# Mutating a minibinder against a bacterial VOC domain-containing protein

The target was a VOC domain-containing protein from bacteria.

Target sequence: MLASEAASDLAILNGTLHHIGVATPNALLDSKEWQLTFGLTAVSDIIYDPIPKVRVLFLSDGRKNGTLIELVEPASEDSPAGAFLNTKNRFYHVCYEVDDLERALRHVRAQGTLVLEQPMTAVAYAGRRIAWCCTRAGNFVELLERGVPHRASADPGPLVP

Starting minibinder sequence: MTFKERLKELEKEFAGVEYTEQVKYAIAQGEVLAWQKERNVAYYEEEIKNGSGKERKELKKEFKEVKKAFNKQLNRIIGFARDEILANQ

Structure prediction before any mutation:
Amino acid sequence: MLASEAASDLAILNGTLHHIGVATPNALLDSKEWQLTFGLTAVSDIIYDPIPKVRVLFLSDGRKNGTLIELVEPASEDSPAGAFLNTKNRFYHVCYEVDDLERALRHVRAQGTLVLEQPMTAVAYAGRRIAWCCTRAGNFVELLERGVPHRASADPGPLVP
Amino acid sequence: MTFKERLKELEKEFAGVEYTEQVKYAIAQGEVLAWQKERNVAYYEEEIKNGSGKERKELKKEFKEVKKAFNKQLNRIIGFARDEILANQ
């Protein structure tokens, strides 16, 4: 069944832009240039992700819930992010936050988007799940499972990131 | 033939030609896709090895379809690169 029958008004995706990924040979150094030039500031520590072998750093313009810049530094010669260091254009992916990752994947697959890997937890997002996609036009899109809202309760149990 | 091997053939075919930025970017996309394809191959080979009977048969069908989808995109990238290089001669 096509998702359009259940949610043709885009409710399936309910996607918001989380970040734009930019490859860089040195995330800390590049972050200073972004700060000096455009006023963006780091809102994370350097985070190492051992699967693509990258160090990442998130920059913000200070807006609550604004789209971030993710600086992606290859941490080894065999990191796939290193491929973009051979180009002048280092912008190589966008990340969409979605409510329901599996449902979003079924929808984008039905639209002809190649799903590059099954959902998996990601170090950079406190264990929230991600999946990578490649559109028919060749654009990389990361889908990030939106965190479950923590609800205030009479028994405020542990908050999960 | 792997994507890396196809790139080497492209470099030999167009020895001495400076690639445009569009070609360089497409090649970078292909390198990421090839990396993802290898991860998918490893995943399916392990799952098929550990599966049995009907489950294994379904996984083999999925694996074939996944490989076909990756190869389609990688072929498009090589084709685009070749066409773009020729158009700029």
């Amino acid at each position: 069944m096509l998702a359009s029958e259940a949610a043709s008004d885009l409710a399936i995706l309910n996607g918001t832009l989380h970040h734009i990924g930019v490859a860089t040979p040195n995330a800390l150094l590049d972050s200073k240039e972004w700060q000096l030039t455009f006023g963006l500031t780091a809102v994370s520590d350097i985070i190492y992700d051992p699967i693509p072998k990258v160090r990442v750093l998130f920059l913000s313009d200070g807006r609550k819930n604004g789209t971030l810049i993710e600086l992606v530094e290859p941490a080894s010669e065999d990191s796939p992010a290193g491929a973009f260091l051979n180009t002048k254009n280092r912008f190589y992916h966008v990340c969409y936050e979605v409510d329901d990752l599996e449902r979003a994947l079924r929808h984008v697959r039905a639209q002809g988007t190649l799903v590059l890997e099954q959902p998996m937890t990601a170090v950079a997002y406190a264990g929230r799940r991600i999946a990578w996609c490649c559109t028919r036009a060749g654009n990389f899109v990361e889908l990030l499972e939106r965190g479950v809202p923590h609800r205030a309760s009479a028994d405020p149990g542990p908050l999960v990131p | 033939m792997t994507f890396k091997e196809r790139l080497k053939e492209l470099e030999k075919e167009f020895a001495g030609v400076e690639y445009t930025e569009q070609v360089k970017y497409a090649i970078a996309q292909g390198e990421v896709l090839a990396w993802q394809k290898e991860r998918n191959v490893a995943y399916y080979e392990e799952e098929i090895k550990n599966g049995s009977g009907k489950e294994r048969k379904e996984l083999k069908k999925e694996f074939k379809e996944v490989k076909k989808a990756f190869n389609k995109q990688l072929n498009r990238i090589i084709g685009f690169a070749r066409d773009e290089i020729l158009a700029n001669q």

Every structure and binding outcome here was computed, and none was measured.

## Along the binder's second helix

The first step was E45K, and its predicted affinity for the target seemed about the same as that of the parent sequence, the best design so far. Neither glutamate nor lysine made a steady target contact from this part of helix 2, which probably explains why reversing the charge mattered so little. The mutation was not kept.

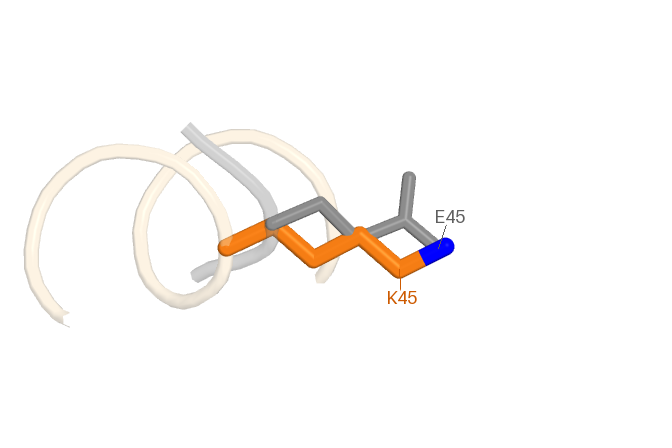
The binder's E45K mutation, with the old side chain in gray and the new one in orange, and no target residue (blue in these close-ups) near enough to draw. These views use one predicted model apiece and draw its polar contacts as dashes; the discussion ignores those that don't recur across predictions.

The L33K variant's affinity was estimated to be lower than the parent's. Leucine had rested against the target's L116, C134 and F140, a hydrophobic patch on its strands and an adjoining loop. Lysine still reached C134 and F140 and hydrogen-bonded to the backbone of target G138, but it lost L116. That bond presumably could not repay the cost of putting a charge in greasy surroundings, and leucine stayed.

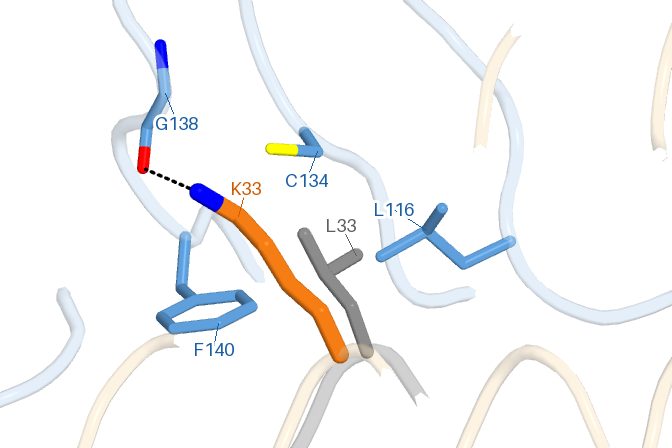
L33K beside target residues L116, C134, G138 and F140.

Set against the parent, A28M came out far behind in predicted affinity. The alanine had sat against A83 and F84 on a target helix, whereas the methionine variant could not be placed on the target with confidence. Its contacts therefore cannot be interpreted, although a lack of room for the longer side chain is a reasonable guess. It was discarded.

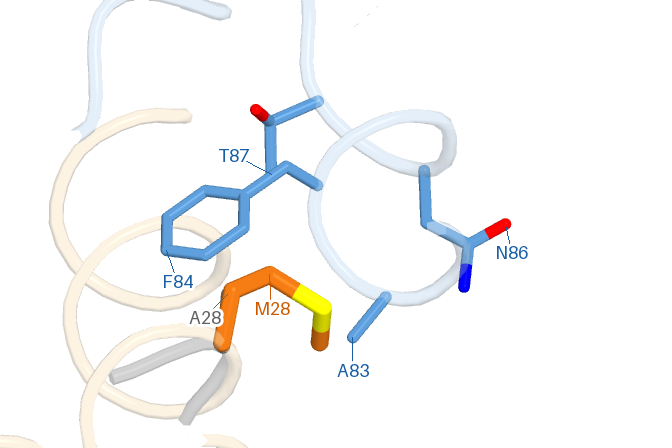
A28M with target residues A83, F84, N86 and T87.

L33Y was predicted to bind more weakly than the parent. Tyrosine touched the same target residues as leucine, L116, C134 and F140, but Q73 on the binder's third helix lost its hydrogen bond to the backbone of target T135. The bulkier ring and its hydroxyl may have fitted the patch less well and nudged the neighboring helix. Leucine was again retained.

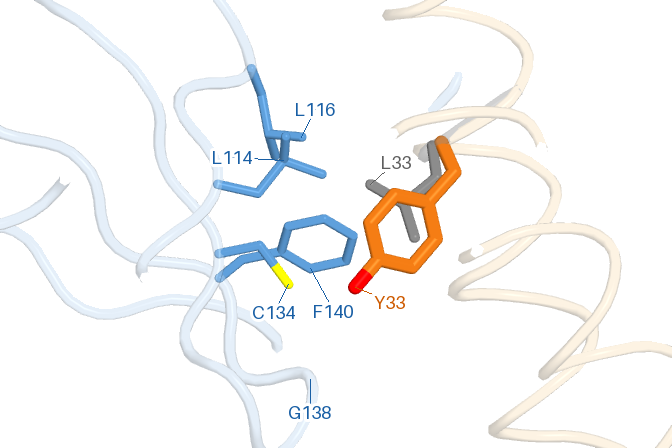
L33Y among target residues L114, L116, C134, G138 and F140.

With E31L, predicted affinity improved. Both side chains lay against target A83, so the partner stayed the same while the chemistry changed. An alanine methyl group offers nothing to a carboxylate, and leucine was plausibly the better cover for it. Elsewhere, binder Q73 picked up contact with target C134 and gave up its bond to T135, showing that a design could lose this bond and still advance. E31L became part of the parent sequence.

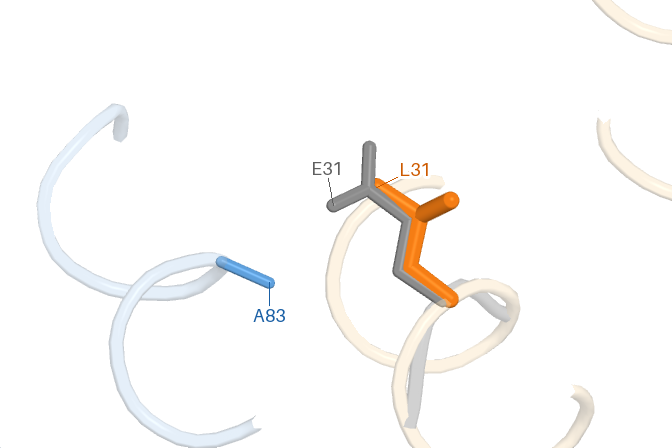
E31L next to target A83.

For Q36W, computed binding was stronger than that of the new parent. Glutamine had touched only target L116, while tryptophan spread across L116, E117 and W132. The broad indole ring probably buried nonpolar surface that glutamine had left uncovered. Binder Q73 also gained a hydrogen bond to the backbone of target R136, and binder L33 lost touch with L116. Q36W was carried forward alongside E31L.

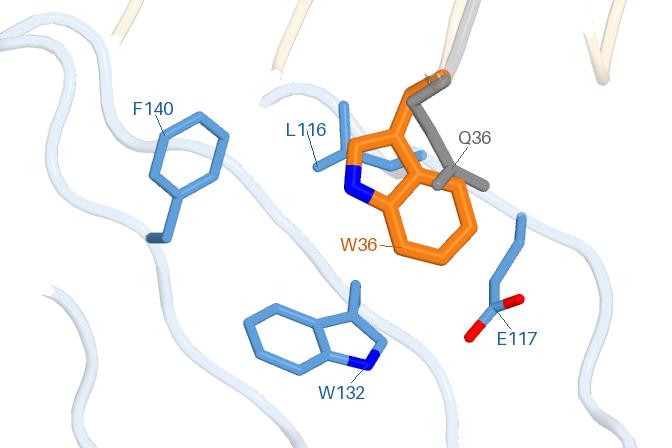
Q36W with target residues L116, E117, W132 and F140.

E45K was then tried on this updated parent, and predicted affinity again appeared unchanged. Position 45 still had no lasting contact with the target, whichever charge it carried, so the glutamate remained.

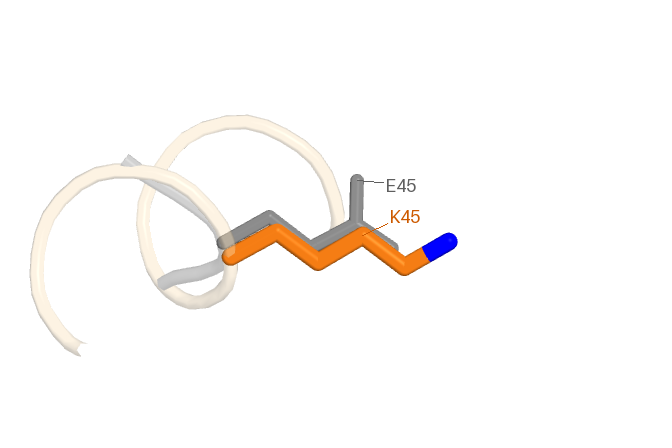
E45K in the updated parent, with no target residue close enough to show.

## Around the target's P80 and F84

The affinity of Q29V was estimated to be close to the parent's. Glutamine had lain against target F84 and F140 while hydrogen-bonding to the backbone of G138. Valine could not make that bond, but it kept both aromatic partners and nestled against G138. Nonpolar packing may have roughly made up for the lost polar interaction. With no clear gain, glutamine stayed.

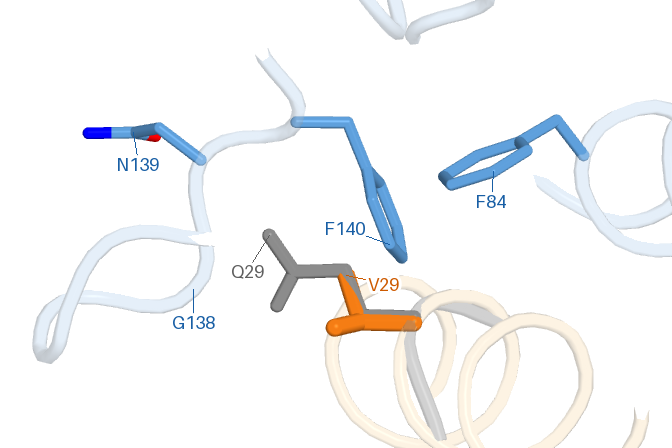
Q29V near target residues F84, G138, N139 and F140.

W35Y fell behind the parent in modelled affinity. Tryptophan had covered the target's I51 and P52, in a loop, together with P80. Tyrosine kept P80 and formed a hydrogen bond to the I51 backbone, but no longer packed against I51 or P52. Proline rings stack well on aromatic faces, and the larger indole seems to have been worth more here than the new bond. Tryptophan was kept.

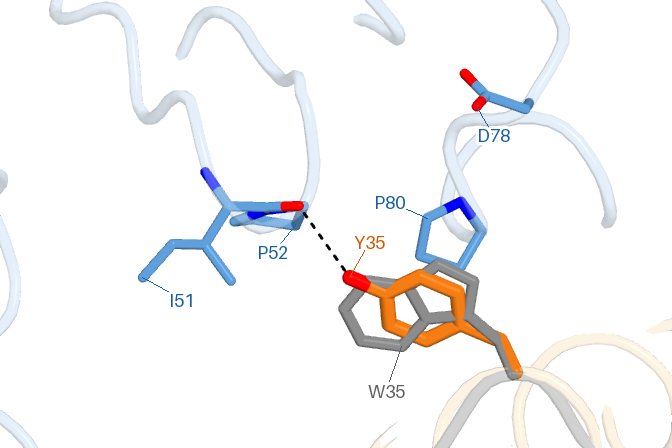
W35Y with target residues I51, P52, D78 and P80.

A28L gave much lower predicted affinity than the parent. Unlike alanine, leucine touched target A83 and T87 and missed F84. Binder Q29 also lost F84, though it gained packing against G138, and binder E21 lost both its packing and its backbone hydrogen bond with target K88. This spread of losses suggests that the larger side chain wedged the helix away from its seat. The mutation was dropped.

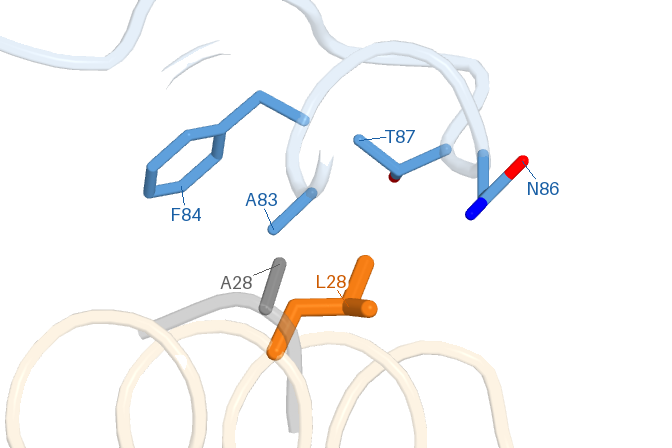
A28L facing target residues A83, F84, N86 and T87.

## The rim near the target's R136 and T87

At the next step, R76Y, predicted affinity was maintained. This arginine on binder helix 3 had been close to target R136, a pairing of like charges. Tyrosine removed that pairing but found no stable contact of its own. Any repulsion was perhaps weak, as it often is between flexible side chains in water. The parent kept its arginine.

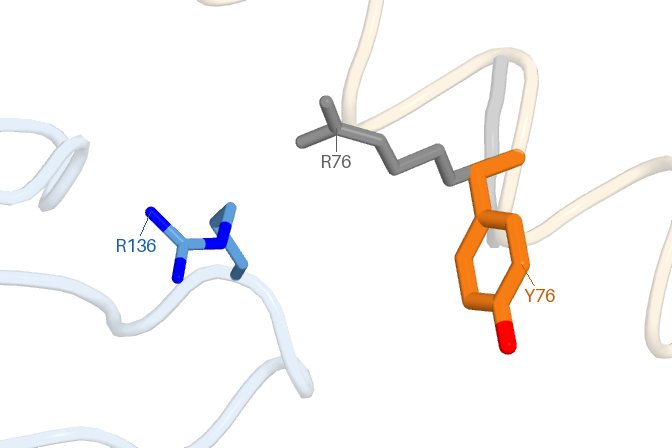
R76Y near target R136.

For K24Y, computed binding held steady. Lysine on helix 2 had only grazed target N86 and T87, and tyrosine did no more. An aromatic ring apparently had little to offer from so far out on the rim, and it was not adopted.

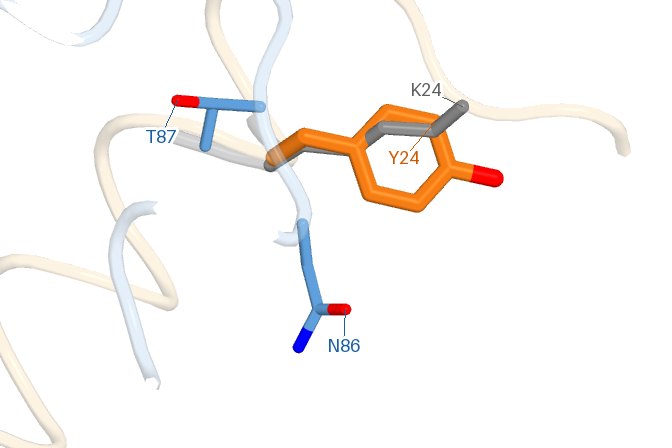
K24Y alongside target N86 and T87.

## Opposite the target's A83, and nearby

L31I seemed to match the parent in predicted affinity. Isoleucine leaned on target A83 just as leucine had. Taken with the earlier replacement of glutamate, this suggests that nonpolar character mattered more at position 31 than the branching of the side chain. Leucine remained.

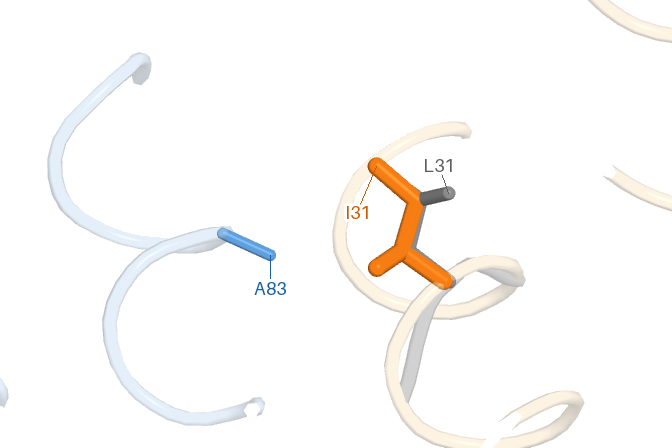
L31I against target A83.

The affinity of A28K was estimated to be far below the parent's. Lysine preserved alanine's contacts with target A83 and F84 and extended to T87. However, binder E21 lost its hydrogen bond to the backbone of target K88, and binder L31 came off A83. Methionine, leucine and lysine had now all fared very poorly here despite their different chemistry, pointing to size as the likely problem. Alanine stayed.

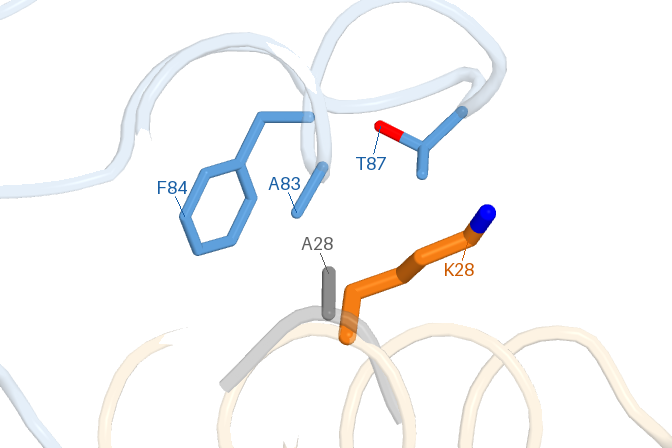
A28K with target residues A83, F84 and T87.

Compared with the parent, A26H came out ahead in predicted affinity. Neither alanine nor histidine at this helix 2 position made a steady target contact, so direct interactions do not explain the gain. Elsewhere, binder Q29 gained packing against target G138, L33 regained target L116, and Q73 reached target L114. Histidine may have subtly altered how the binder's helices sat, but that is conjecture. The mutation was kept.

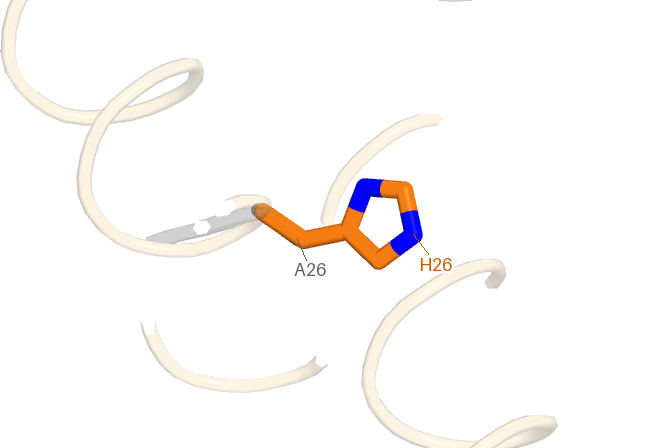
A26H, with no target residue within drawing range.

## The whole interface

The best design carried A26H, E31L and Q36W. It was predicted to bind far better than the starting design, and its interface was modelled with confidence.

Final sequence: MTFKERLKELEKEFAGVEYTEQVKYHIAQGLVLAWWKERNVAYYEEEIKNGSGKERKELKKEFKEVKKAFNKQLNRIIGFARDEILANQ

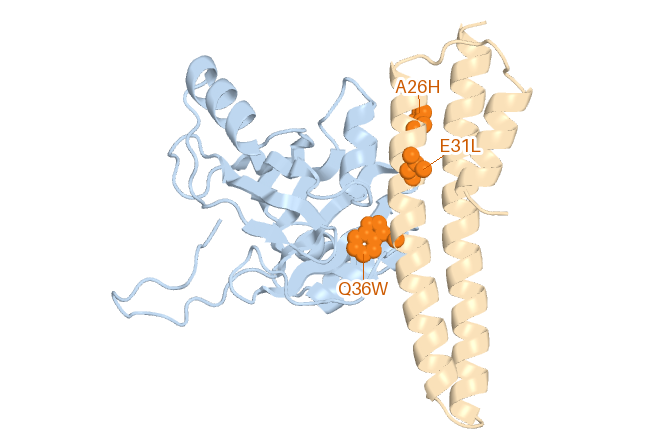
The final complex, with the target in pale blue, the binder in pale orange and the side chains that differ from the start as orange spheres.

The predictions favored a binder that laid a largely nonpolar face of helix 2 across the target. They preferred tryptophan at 35, over target I51, P52 and P80, and at 36, over target L116, E117 and W132. Leucine suited position 33, against target L116, C134 and F140, while leucine or isoleucine served at 31, against target A83. Position 28, facing target A83 and F84, favored the small alanine. Position 29 accepted glutamine or valine, and histidine was favored over alanine at 26, apparently indirectly.

Other binder contacts were never varied, so their preferences remain untested. V32 lay against target P80, F84 and F140, while E21, Y25 and N40 hydrogen-bonded to the target backbone. From helix 3, F70, Q73, I77 and F80 met the target around L114, L116 and C134 to G138.

Above all, the predictions argued against bulk at 28. They also disfavored lysine or tyrosine at 33, glutamate at 31, and trading the tryptophan at 35 for tyrosine, while the mutations tried at 24, 45 and 76 made little difference.